# A nanobody against a STAS domain-containing protein

The target, a STAS domain-containing protein from Gammaproteobacteria: MSISSDLNNNALVIHIEEEFNFHCQAEFRQAYEEKIQSDTSGITIDFLRTRYIDSASLGMMLILREYVGKHCQAQENRIELVNCTRDVIEILRVTNFEKLFLLK

The starting nanobody: QVKLEESGGGSVQAGGSLRLSCAASGHISNNVVMGWFRQVPGKEREGVARILTAINFTWYADSVRDRFTISQDNAKNTVYLQMNSLKLEDTAIYYCTLIFLPRKRGDSPRTVWGQGTQVTVSS

The site combines helices and loops. Its helical part presents the nonpolar target residues Leu58, Leu62, Ile91, Val94, Phe97 and Leu100, alongside Ser55, Glu90 and Thr95. The target's loops add a more polar set: Glu18, Glu19, Arg51, Tyr52, Asp54 and Asn96. All three of the nanobody's binding loops, CDR1 to CDR3, make contact.

Every structure and outcome here comes from computation, with nothing measured in an assay. Each variant is built on and compared with the baseline, the best design so far. Residues are numbered sequentially along each chain, not by an antibody convention.

## 1. A54G/F57N/L101I

The A54G/F57N/L101I mutant is predicted to bind less avidly than the starting design. In the baseline, binder Phe57 rests on target Leu62, Phe97 and Leu100, Leu101 meets target Thr95, and Ala54 grazes target Ser55. The variant cannot be placed reliably. Polar asparagine seems a poor match for the nonpolar patch, but no substitution is tested alone.

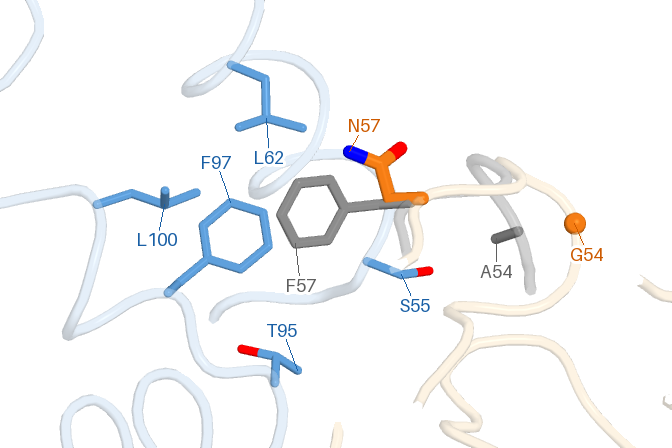
F57N and A54G, with the variant laid onto the earlier pose, showing old side chains in gray, new ones in orange and target Ser55, Leu62, Thr95, Phe97 and Leu100 in blue. In every panel, a dashed line is a polar contact in that particular model; the text counts only contacts that most of the models share.

## 2. G106S

Put simply, G106S is expected to leave the binder sticking about as before. The backbone hydrogen bond from binder Gly106 to target Asp87 disappears, as does the packing of binder Arg105 against target Arg51. Serine finds no lasting partner, so these contacts seem to contribute little on balance. The baseline stays.

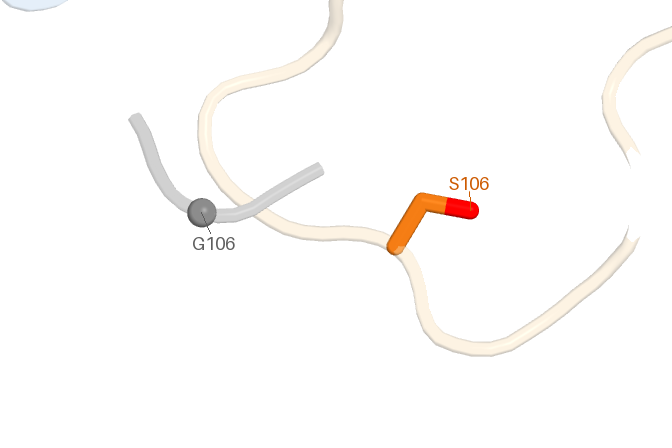
G106S, with the old binder laid onto the new pose and no target residue close enough to draw.

## 3. F57Y

The F57Y variant's modelled grip is about as tight as before. Tyrosine covers the same target residues as phenylalanine, Leu62, Phe97 and Leu100, and binder Leu52 gains contact with target Phe97. The patch appears to accept either ring, with no evident benefit from the hydroxyl. The binder keeps Phe57.

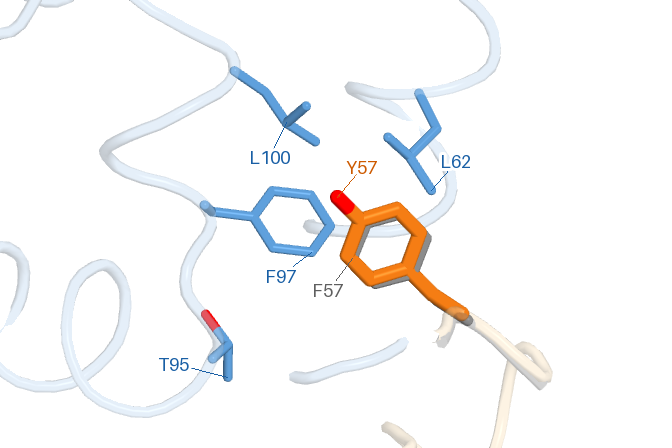
F57Y beside target Leu62, Thr95, Phe97 and Leu100.

## 4. R105I

In silico, R105I should raise affinity for the target. Arg105, in CDR3, lies against target Arg51, bringing two positive charges together. Isoleucine keeps that contact and also packs against target Glu18 and Glu19. The gain plausibly reflects relief of repulsion along with added packing, since even charged side chains offer nonpolar stems. This variant becomes the baseline.

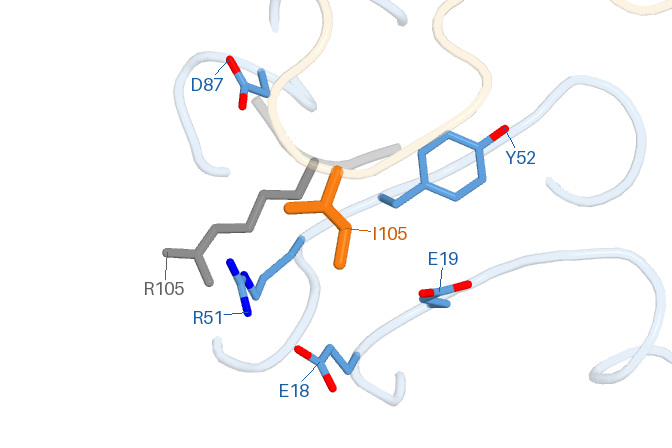
R105I beside target Glu18, Glu19, Arg51, Tyr52 and Asp87.

## 5. P109I

The P109I mutant is predicted to bind more avidly than the baseline. Pro109, in CDR3, sits on the helical target residues Glu90 and Val94. Isoleucine retains both and reaches target Ile91 as well, probably burying more nonpolar surface with its larger, branched side chain. The substitution is carried forward.

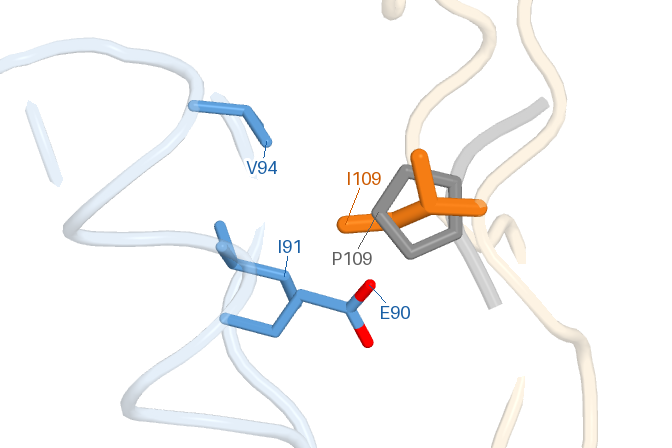
P109I beside target Glu90, Ile91 and Val94.

## 6. W59V

W59V is expected to make the binder stick less tightly. Both tryptophan and valine at this CDR2 position touch target Asn96, so the contacts alone do not explain the decline. The broad indole ring may cover that surface more fully or support neighbouring binder residues. Trp59 is retained.

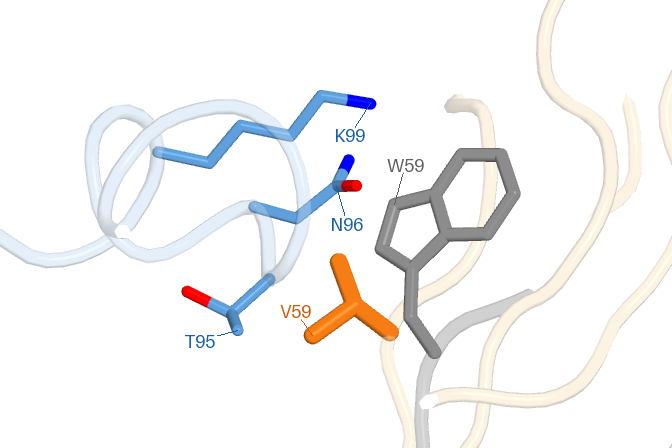
W59V beside target Thr95, Asn96 and Lys99.

## 7. R50S

The R50S variant's computed grip is far looser than before. Arg50, in CDR2, hydrogen-bonds to target Asn96 and to the backbone of target Val94, whereas the short serine only brushes target Thr95 and Asn96.

The pose also shifts. Binder Trp59 picks up target Leu62 and Thr95, while binder Leu52, Ile55 and Phe57 lose target Leu58, Gly59 and Phe97, respectively. Arginine's hydrogen bonds thus appear to position the whole loop, and Arg50 stays.

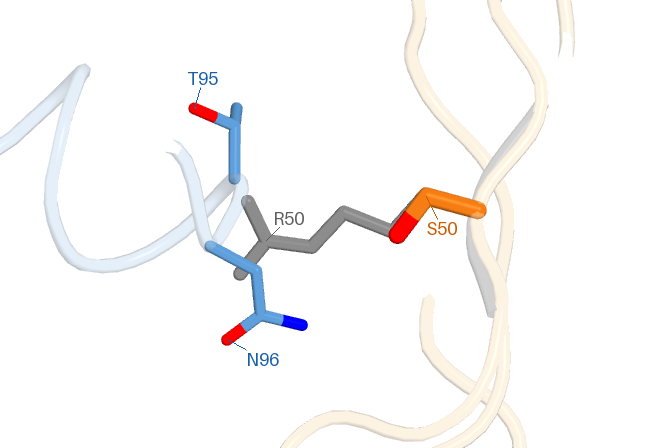
R50S near target Thr95 and Asn96, with the old binder laid onto the new pose.

## 8. S29D/N31E/D107E

In silico, S29D/N31E/D107E should raise affinity. Like the asparagine before it, Glu31 in CDR1 hydrogen-bonds to the side chain and backbone of target Ser55, and it additionally packs against that residue. Binder positions 29 and 107 have no stable target contact before or after. Elsewhere, binder Leu52 and Ile55 give up their packing against target Leu58 and Gly59.

A closer fit around the serine is a plausible explanation, but the gain cannot be assigned to one substitution. All three enter the baseline.

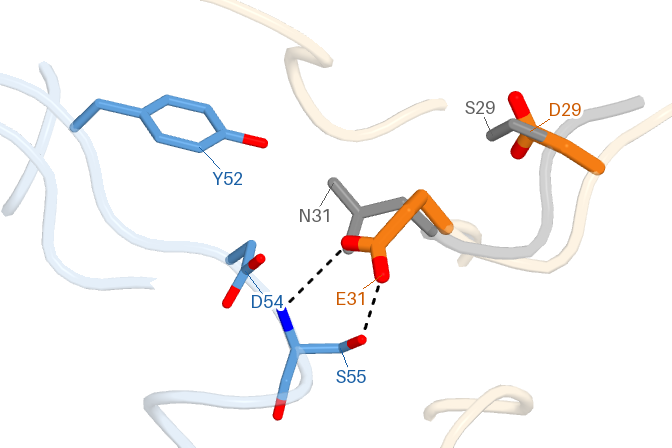
N31E and S29D, shown with target Tyr52, Asp54 and Ser55.

## 9. P102T

The P102T mutant is predicted to bind less avidly than the baseline. Pro102, in CDR3, rests against target Ile91 and makes a backbone hydrogen bond to target Tyr52. Threonine holds neither, and binder Ile105 loses target Glu18 and Glu19. New contacts, including a salt bridge from binder Arg103 to target Asp87, do not compensate. Proline's ring may hold the loop in a useful shape, and it is kept.

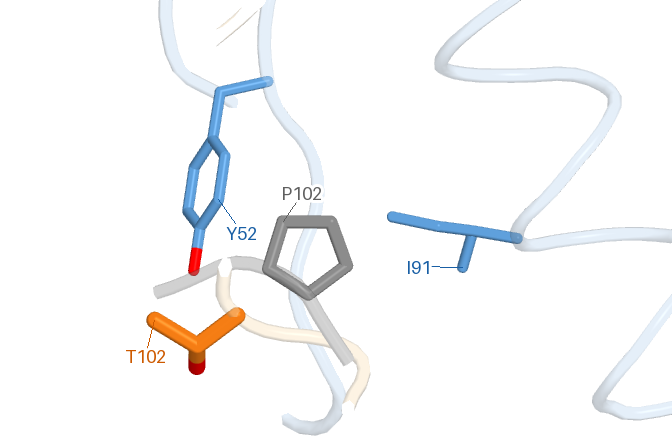
P102T beside target Tyr52 and Ile91.

## 10. K104F

Put simply, the K104F binder is expected to stick much as before. Lysine and phenylalanine alike only skim target Tyr52, although binder Ile55 gains contact with target Ser55. An aromatic ring presumably offers little where it finds so little surface to cover. The baseline is unchanged.

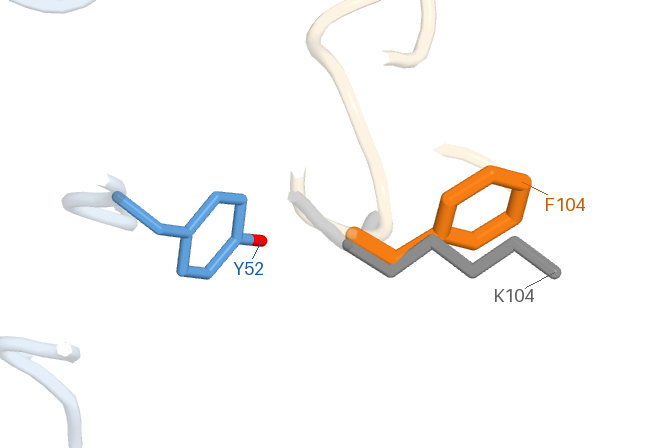
K104F near target Tyr52.

## 11. V33Y/I55Y/F57W

The V33Y/I55Y/F57W variant's predicted grip is far looser than before. In the baseline, binder Val33 and Ile55 touch the target only lightly, while Phe57 covers target Leu62, Phe97 and Leu100. Three larger side chains may overcrowd the interface, but no dependable pose emerges to show which, if any, clashes. The variant is dropped.

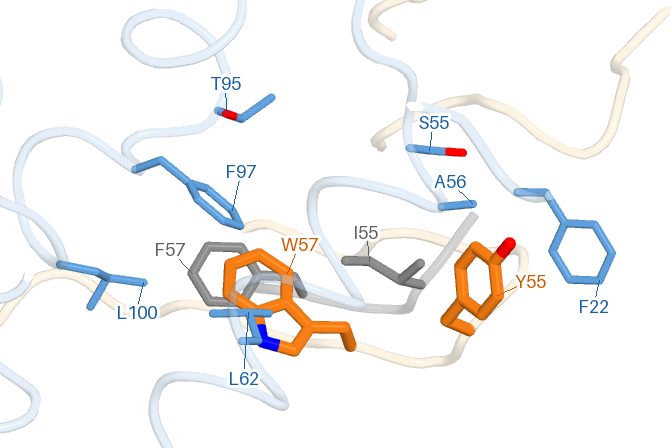
F57W and I55Y among target residues including Ser55, Leu62, Phe97 and Leu100.

## 12. E31N/I99R/P102G

In silico, E31N/I99R/P102G should lower affinity sharply. Binder Asn31 still hydrogen-bonds to target Ser55 and adds contacts with target Tyr52 and Asp54. Binder Arg99 meets target Val94 as isoleucine does, but brings a charge to a nonpolar contact. Gly102 loses proline's hydrogen bond to target Tyr52 and its packing against target Ile91.

Binder Ile105 again parts from target Glu18 and Glu19. This echo of P102T suggests a disturbed CDR3, though the other substitutions may contribute. None is kept.

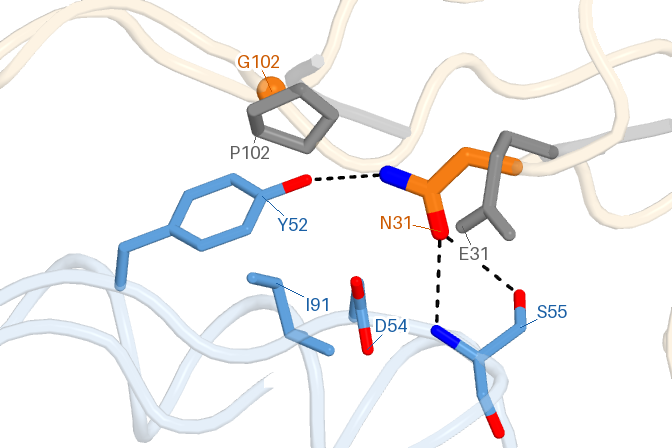
E31N and P102G with target Tyr52, Asp54, Ser55 and Ile91.

## 13. E31L/L52F/I109M

The E31L/L52F/I109M mutant is predicted to bind far less avidly than the baseline. Its placement is uncertain, so only the old contacts offer clues. Leucine's side chain cannot replace the hydrogen bonds from Glu31 to target Ser55. Phenylalanine may be too bulky where binder Leu52 meets target Ser55 and Thr95, and methionine may fit target Glu90, Ile91 and Val94 less well than Ile109 does. The baseline stands.

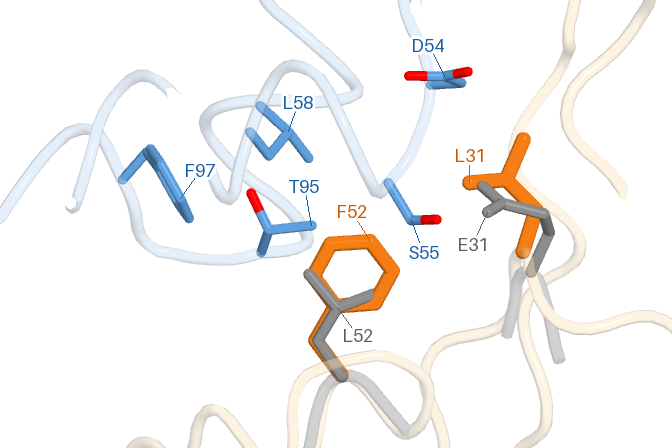
L52F and E31L with target Asp54, Ser55, Leu58, Thr95 and Phe97.

## 14. P102Y/R103W/I105H

P102Y/R103W/I105H is expected to make the binder stick less tightly. Binder Tyr102 lies against target Tyr52, Ile53 and Ile91, trading proline's hydrogen bond to Tyr52 for one to the Ile53 backbone. Trp103 loses arginine's faint contact with target Tyr52, and His105 loses isoleucine's contacts with target Glu18, Glu19 and Arg51. These losses may outweigh tyrosine's extra packing, though the effects cannot be separated. The variant is set aside.

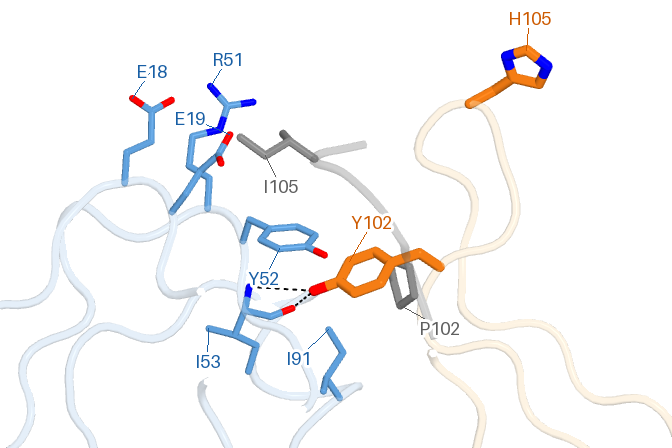
P102Y and I105H with target Glu18, Glu19, Arg51, Tyr52, Ile53 and Ile91.

## 15. V33K

The V33K variant's modelled grip is far looser than before. Val33, in CDR1, lightly touches target Val94 and Thr95. Lysine hydrogen-bonds to the Val94 backbone, while binder Arg50 loses its own bond there. Binder Glu31 also comes close to the like-charged target Asp54. Lysine seems to compete with arginine for one partner, and may be costly to strip of water. Val33 stays.

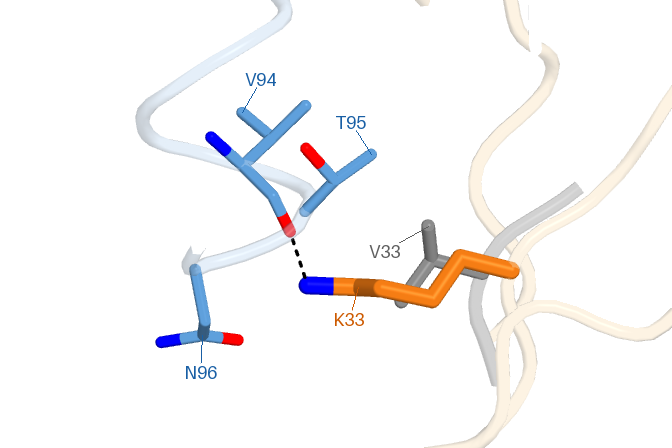
V33K beside target Val94, Thr95 and Asn96.

## 16. I28T

In silico, I28T should leave affinity essentially unaltered. Neither residue at this CDR1 position makes a persistent target contact, which probably explains the tolerance. Binder Ile55 gains contact with target Ser55, again without evident benefit. The substitution is not carried forward.

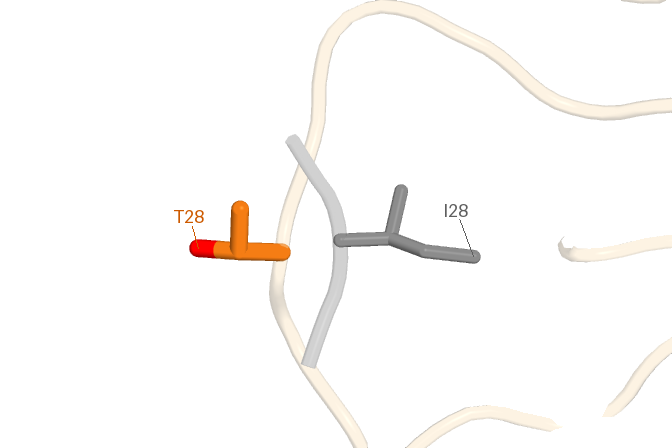
I28T, with no target residue close enough to draw.

## The final design and what the target favors

The best design is variant 8: QVKLEESGGGSVQAGGSLRLSCAASGHIDNEVVMGWFRQVPGKEREGVARILTAINFTWYADSVRDRFTISQDNAKNTVYLQMNSLKLEDTAIYYCTLIFLPRKIGESIRTVWGQGTQVTVSS

It carries S29D/N31E/R105I/D107E/P109I and is predicted to bind far more tightly than the starting nanobody, with a confidently modelled interface.

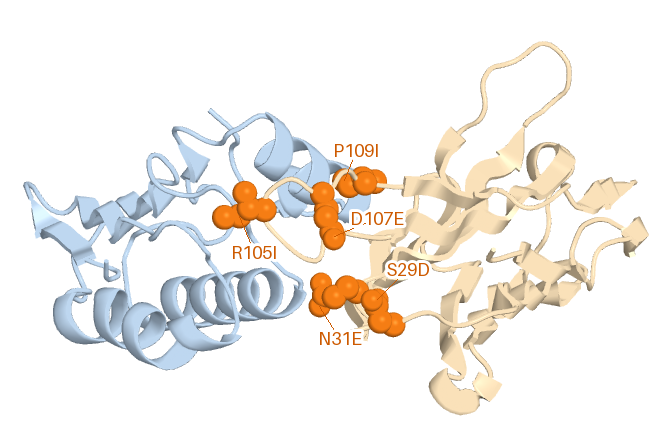
The final complex, with the target pale blue, the binder pale orange and side chains that differ from the start as orange spheres.

In CDR2, the predictions favor Arg50 for its hydrogen bonds to target Val94 and Asn96, and tryptophan over valine at binder position 59. Either phenylalanine or tyrosine at position 57 suits the target's Leu62, Phe97 and Leu100 patch.

In CDR3, they favor Pro102 against target Tyr52 and Ile91, uncharged Ile105 beside target Arg51, and Ile109 across target Glu90, Ile91 and Val94. In CDR1, a hydrogen-bonding side chain such as Glu31 appears to suit target Ser55. Binder Leu52, Ile99 and Leu101 complete the packing around target Val94 and Thr95, although, like Glu31, they are never varied alone.

The predictions argue against a positive charge facing target Arg51, lysine at binder position 33, shortening Arg50 to serine, replacing Pro102, or enlarging binder positions 33, 55 and 57 together. At this site, new contacts seem to help only when the established anchors stay in place.